# Fitting a nanobody to the helical face of an HPt domain

A binder that covers nonpolar side chains can profit from shielding them from water, but any polar group buried alongside them needs a new partner. The site considered here, on an HPt domain-containing protein from Cytophagales, posed both problems: its helices presented leucines and aromatic rings next to glutamines and charged residues. None of these binders was made or assayed, and all structures and outcomes were computed.

Target sequence, possibly one domain of the protein: MQQSLDLTYLKTLMSEDENLVNRFLTIFKTQCPQQLEELRTHLLNEDWASLSTVAHSMKTQFTYLSVESLAAQAIEIETLADEGNTDIISDKIASFEKGCRSLLASVP

Starting nanobody: QVQLQESGGGLVQAGGSLRLSCKASGIDFDDYAFTWYRQAPGKERELVALILSPGLGVTVDSVKGRFTISRDNVQNTVYLEMNNLKPEDTAVYYCNARRAATRQQYWGQGTQVTVSS

The two are predicted to dock like this:
Amino acid sequence: MQQSLDLTYLKTLMSEDENLVNRFLTIFKTQCPQQLEELRTHLLNEDWASLSTVAHSMKTQFTYLSVESLAAQAIEIETLADEGNTDIISDKIASFEKGCRSLLASVP
Amino acid sequence: QVQLQESGGGLVQAGGSLRLSCKASGIDFDDYAFTWYRQAPGKERELVALILSPGLGVTVDSVKGRFTISRDNVQNTVYLEMNNLKPEDTAVYYCNARRAATRQQYWGQGTQVTVSS
């Protein structure tokens, strides 16, 4: 079973407006890769505060999209950045990027 | 204590512009989605715009191209830029904050927008 989007919560937030949901998903598909690029840039610059901020925002977004696995990965990255644990954060971001790209491929 | 304070409403002529603000206090701002609703006299409250994170905001068809929602997570403020205003945009505009994890929500007191023809 693939990780499918459960849009129930998003639809509730948008008063069951299908056009609004579709517009949100279109914007999300553009923004998510940009956020992944920001994570990588902040990792390379060792800007842990900015990295944590992007991870927090992505956690919130995936919570609304009901993608708990990616939300949990974003929380872990945020925590590692806050603690300055640089030894494993690069591997965690790489795994997170793969999950995000897989999700993006499944969004219509 | 959570508080949402709307401001920026007023009287404006058709074709004019206003910028509404919603200042939030007492919450972890980044954990919340923000929605602008409006309610005209005798009508039900209706959704106008929603924003989940910077750059991830949407507006309903009736205001598409005219209204833009944004948020400033440093100033804990949500904005609604309203351009090319029409008399049918006349309403009380309300800010709503909804927490993703708990779905708990809060409402502001509203700000009046009046568009004269």

Numbering is sequential along each chain and follows no antibody scheme. In the starting model, the binder's CDR2 residues L50, L52, L56 and V58 covered a nonpolar patch that included target L13, M14, L20, F24 and I27. CDR1 and CDR3 met at target Y64, while the binder's D31 and D61 formed salt bridges with target K59 and R23, respectively. Each mutant was built on, and compared with, the best design so far, called the incumbent. All replacements were in the binder.

## CDR3 and the CDR2 turn

A101->G ranked lower than the starting design. This CDR3 alanine had only grazed target T63, and the glycine gained a backbone hydrogen bond to target Y9. In CDR2, however, S53 and L56 lost touch with target Q61, and V58 with target F24. Glycine's flexibility may have let the binder settle differently, at a cost the new bond did not repay.

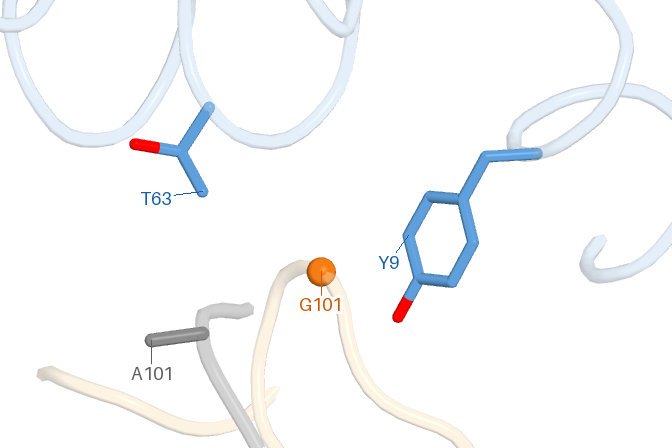
A101->G near target Y9 and T63, with the old side chain in gray, the new one in orange and target residues in blue. Throughout, dashed lines are the polar contacts of just the one model drawn; the text goes by what most predictions agree on, which may be fewer bonds.

P54->Q + A100->I was strongly disfavored by the calculation, which found no reliable placement for the binder. The backbone of P54 in CDR2 had hydrogen-bonded to target Q31. A100 in CDR3 had nestled against target T63 and Y64, with backbone bonds to Y9 and Y64. Either losing proline's rigidity or adding isoleucine's bulk could have been responsible.

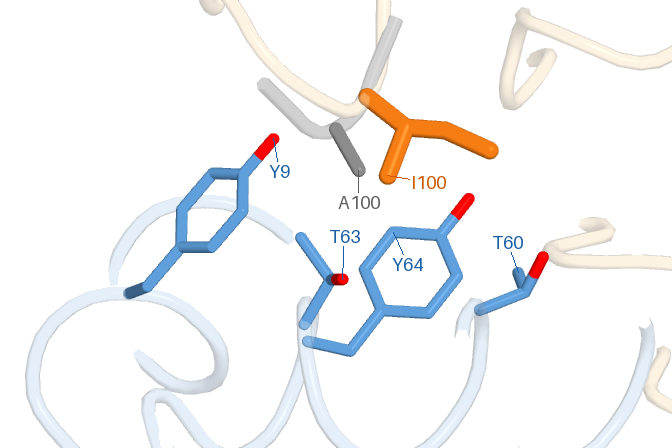
A100->I with target Y9, T60, T63 and Y64.

S53->N + R98->V ranked higher and became the incumbent. In CDR2, asparagine kept serine's hydrogen bond to target Q61 and reached target S57, bonding to its backbone. Neighboring G55 gained a backbone bond to target Q31. In CDR3, valine preserved arginine's contact with target L13 and its backbone bond to Y64. A longer polar reach and the removal of a charge beside a leucine were both plausible benefits, but they could not be separated.

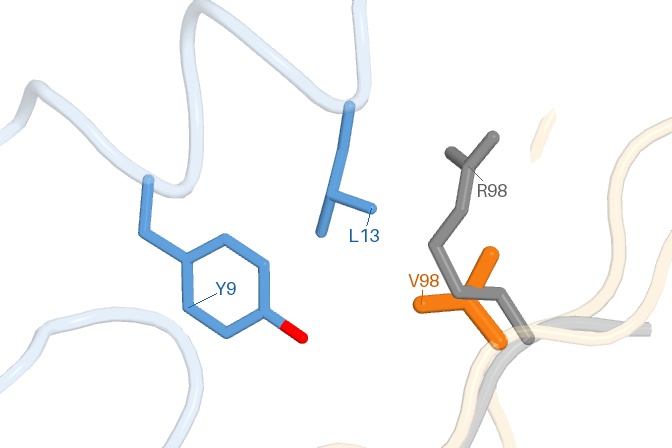
R98->V beside target Y9 and L13.

## Around target Y64 and F24

A33->L + L52->V outperformed the incumbent in silico and replaced it. Leucine in CDR1 retained alanine's backbone bond and side-chain contact with target Y64. The shorter valine in CDR2 still touched target F24 and Y64 and added Q61, although binder L56 lost a contact with target Q31. Enlarging one side chain while trimming the other may have improved the fit around the tyrosine.

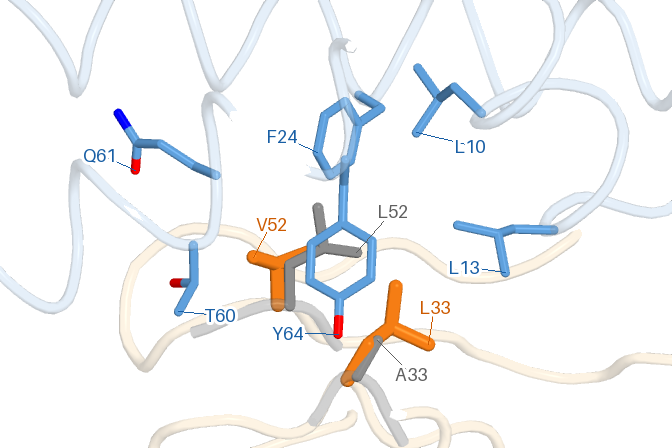
A33->L + L52->V among target L10, L13, F24, T60, Q61 and Y64.

A100->I, now on its own, was expected to hurt badly. Isoleucine kept alanine's contacts with target T63 and Y64 and added T60, but the backbone bond to Y64 disappeared and binder V52 parted from target Q61. The branched side chain probably held the loop too far from the surface, which could also explain the result when it accompanied P54->Q.

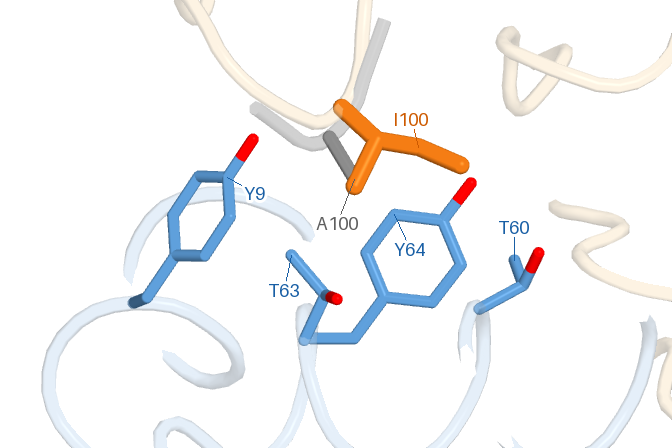
A100->I against target Y9, T60, T63 and Y64.

L33->W + L56->Y ranked far lower. Tryptophan kept its hold on target Y64 and extended to L10 and L13. Tyrosine in CDR2 hydrogen-bonded to target Q61 and touched Q31, but gave up leucine's contact with F28. Binder L50, V52 and V60 lost contacts with target L13, Q61 and L20, respectively, suggesting that one or both rings displaced neighbors that had fitted well.

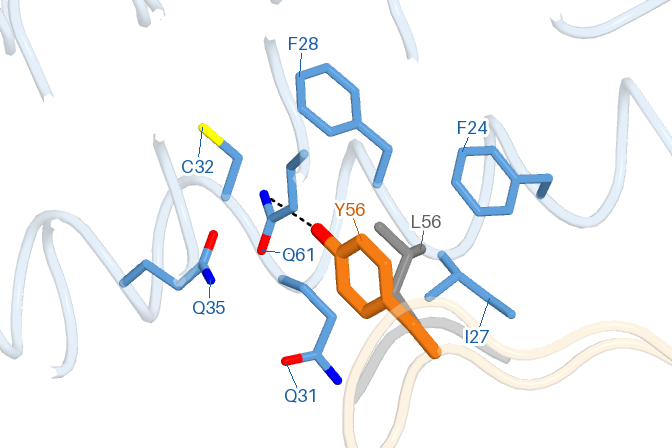
L56->Y with target F24, I27, F28, Q31 and Q61.

## The rim and the nonpolar patch

With G55->M + R99->W, the nanobody was expected to be a weaker binder. Glycine in CDR2 had skimmed target I27 and Q31, and methionine rested against Q31. Tryptophan in CDR3 stayed as distant from target Y9 and Y64 as arginine had been. Binder V52 gained a contact with target T60, so the contacts did not explain the decline, though exposed nonpolar bulk may have contributed.

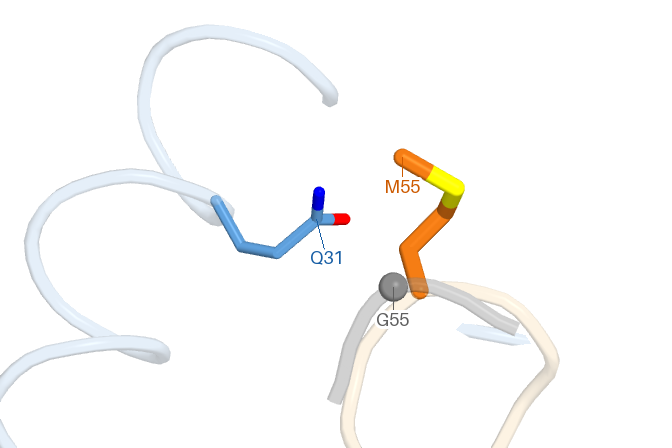
G55->M next to target Q31.

A101->L left the ranking essentially unchanged, and alanine was kept. Leucine turned a glancing approach to target T63 into a real contact. Covering a partly polar threonine at the rim apparently offered little, so this CDR3 position tolerated extra size without rewarding it.

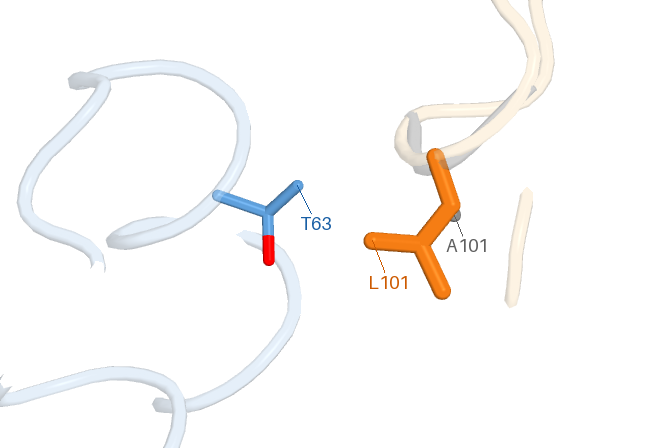
A101->L next to target T63.

V58->R was strongly disfavored by the calculation, and no dependable binding arrangement emerged. This CDR2 valine had lain against target L20, R23 and F24. Arginine would have brought a long, charged side chain into a largely nonpolar space beside another positive charge, a likely source of both crowding and repulsion.

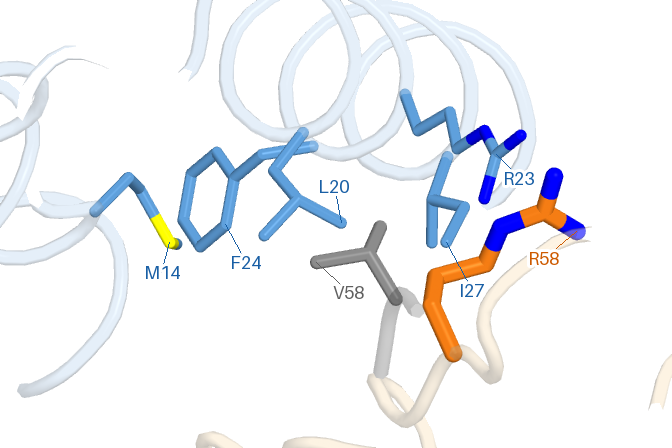
V58->R amid target M14, L20, R23, F24 and I27.

R103->G ranked about level with the incumbent, which stayed in place. The CDR3 arginine had leaned on target Y9, whereas glycine hardly reached it. Removing the whole side chain had so little effect that this contact was probably peripheral.

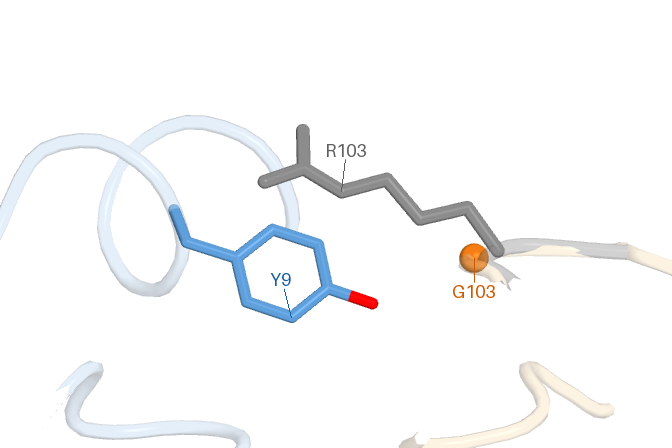
R103->G near target Y9.

## CDR1 and the polar edge of the site

L33->D + R99->S underperformed severely in silico, leaving the position of the binder uncertain. Leucine had pressed against target Y64, while arginine had only brushed Y9 and Y64. Aspartate was the likelier cause, since burying a carboxylate against an aromatic ring strips away its water, but the pair alone could not establish that.

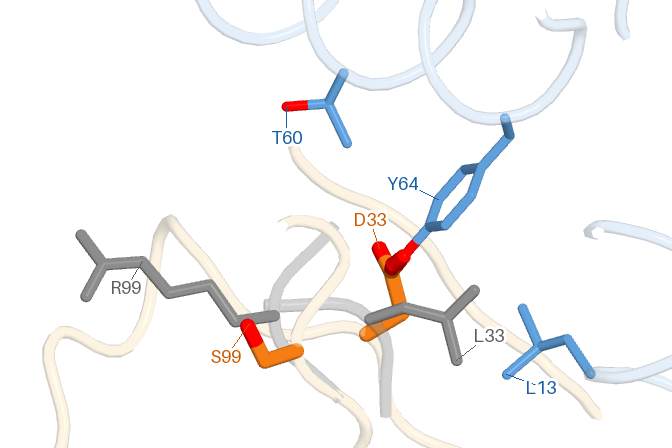
L33->D + R99->S with target L13, T60 and Y64.

N53->A was expected to hurt. Alanine still touched target Q61 but could not reproduce asparagine's hydrogen bond to it. New backbone bonds, from binder D30 to target T60 and binder P54 to target Q31, did not compensate. Since serine had also bonded to Q61, this CDR2 position appeared to call for a polar partner for that glutamine.

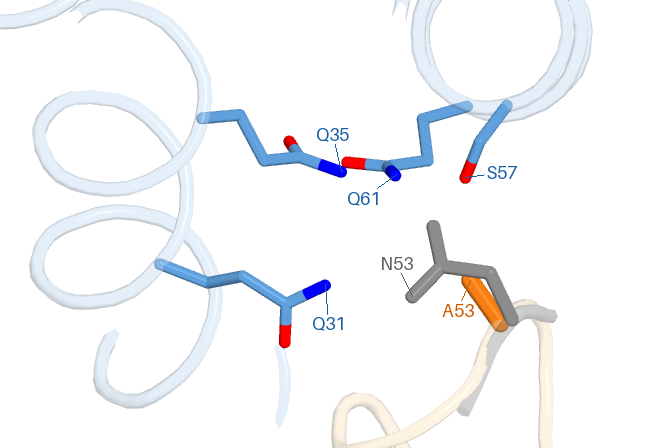
N53->A among target Q31, Q35, S57 and Q61.

G55->Y + G57->L ranked lower. Both CDR2 glycines had made only faint contact. Tyrosine spread over target Q31, Q35 and S57 and hydrogen-bonded to E38, while leucine remained at the fringe of I27. Binder N53 bonded to the backbone of target S57, but binder D31 lost its bond to target H56, and binder L50 and V58 slipped off target L13 and R23. Gains at the edge seemed to have come at the expense of the established interface.

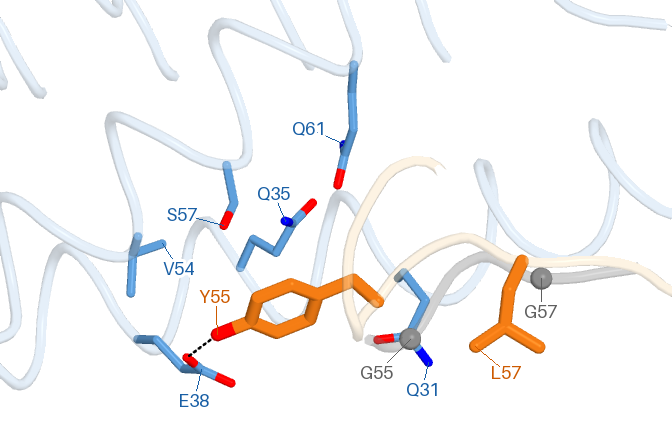
G55->Y + G57->L with target Q31, Q35, E38, S57 and Q61.

R99->S alone was favored by the calculation and became the incumbent. Arginine had scarcely touched target Y9 and Y64, and serine merely grazed Y64, so no new contact accounted for the gain. Shedding a long, charged side chain with no partner may have suited CDR3. The result also pointed to aspartate as the problem in L33->D + R99->S.

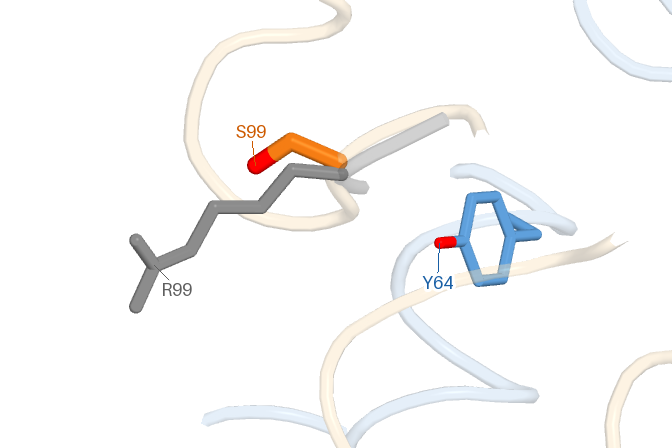
R99->S near target Y64.

## Nonpolar contacts across the three loops

L33->F was expected to give a much weaker binder. Phenylalanine kept leucine's interactions with target Y64 and reached Y9 and L13, and binder R103 gained a bond to target S66. However, binder V98 lost target L13, and framework residues L47 and V60 lost target L20. Binder K64 also came against the like-charged target R23. As with tryptophan, a ring at position 33 seemed to push other parts of the binder out of place.

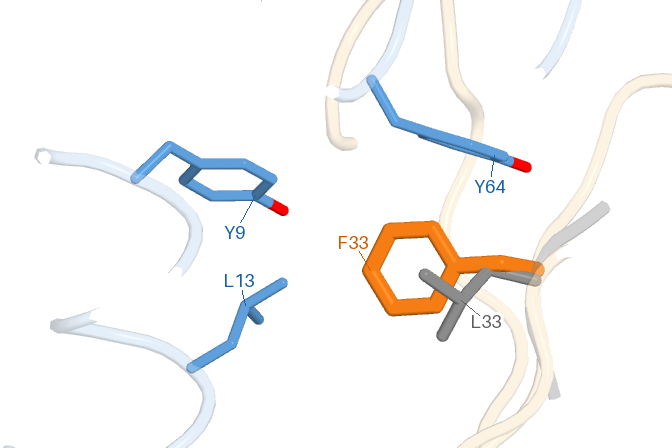
L33->F with target Y9, L13 and Y64.

L50->F + R103->M ranked far lower. Phenylalanine in CDR2 retained target L13 and M14 but lost F24, while methionine kept arginine's contact with target Y9. Binder D31 lost a backbone bond to target Y64, L47 and V60 again left target L20, and binder K64 closed on target R23. Because position 103 had tolerated glycine, the ring was the more likely cause, although it was not tested alone.

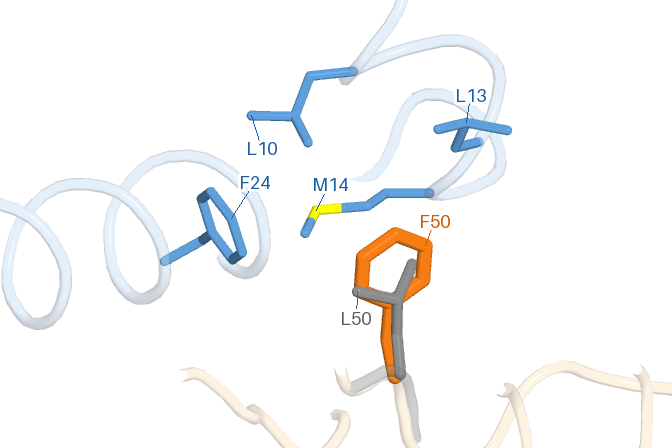
L50->F against target L10, L13, M14 and F24.

G55->A + L56->T underperformed by a wide margin in silico. Alanine, like glycine, only skimmed target I27 and Q31. Leucine had spanned target F24, I27, F28 and Q61, but threonine kept just I27. Binder L50 also lost target F24, and binder K64 met target R23. The shorter, more polar threonine probably left the aromatic patch underfilled, though a cost from replacing glycine could not be excluded.

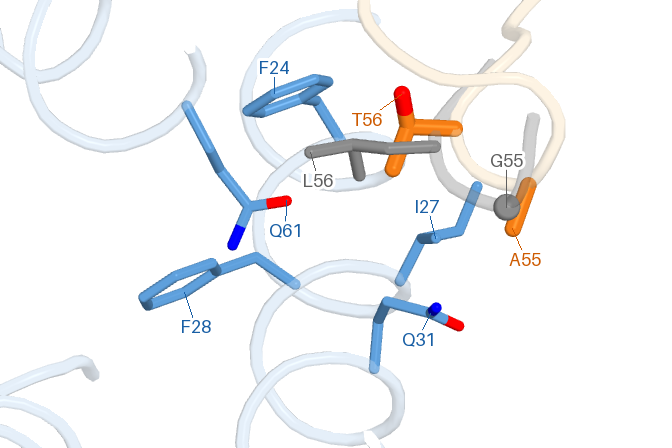
G55->A + L56->T with target F24, I27, F28, Q31 and Q61.

S99->W + R103->M was disfavored by the calculation. Tryptophan, much like serine, made little contact, only brushing target Y9 and Y64. Methionine stayed on target Y9 and added T12, and binder D30 touched target H56. Meanwhile, binder L47 lost target L20 and binder K64 moved against target R23. The added nonpolar surface in CDR3 may have disturbed the fit more than it extended it.

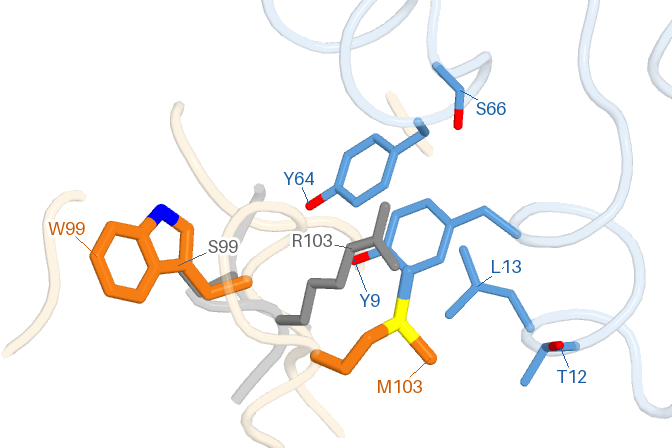
S99->W + R103->M with target Y9, T12, L13, Y64 and S66.

## What this target wants

The best design carried A33->L + L52->V + S53->N + R98->V + R99->S. It ranked far higher than the start, with a confidently predicted interface.

Final nanobody: QVQLQESGGGLVQAGGSLRLSCKASGIDFDDYLFTWYRQAPGKERELVALIVNPGLGVTVDSVKGRFTISRDNVQNTVYLEMNNLKPEDTAVYYCNAVSAATRQQYWGQGTQVTVSS

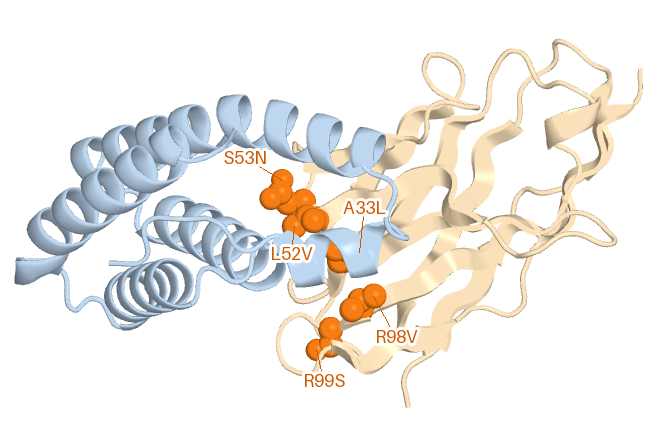
The whole final complex, with the target in pale blue, the binder in pale orange and the side chains that differ from the start as orange spheres.

The predictions favored an aliphatic core of moderate size. The binder's L47, L50, V52, L56, V58 and V60 covered the patch formed by target L13, M14, L20, F24, I27 and F28. Binder L33, V98 and A100 gathered around target Y64, each making a backbone hydrogen bond to it. Leucine suited position 33, and position 100 was better left as alanine.

At the edges, the calculation favored a hydrogen-bonding side chain at binder position 53, where asparagine engaged target Q31 and Q61, and a small serine at 99. The binder's D31 and D61 kept their salt bridges to target K59 and R23, although neither was varied. Positions 101 and 103 offered little to gain, and glycine at 101 was disfavored.

The predictions argued against an aromatic ring or an acid at 33, isoleucine at 100 and arginine at 58. Less certainly, because the replacements came in pairs, they favored keeping leucine at 50 and 56 and glycine at 55 and 57. Above all, they disfavored large side chains that reached new target residues while loosening the existing nonpolar core.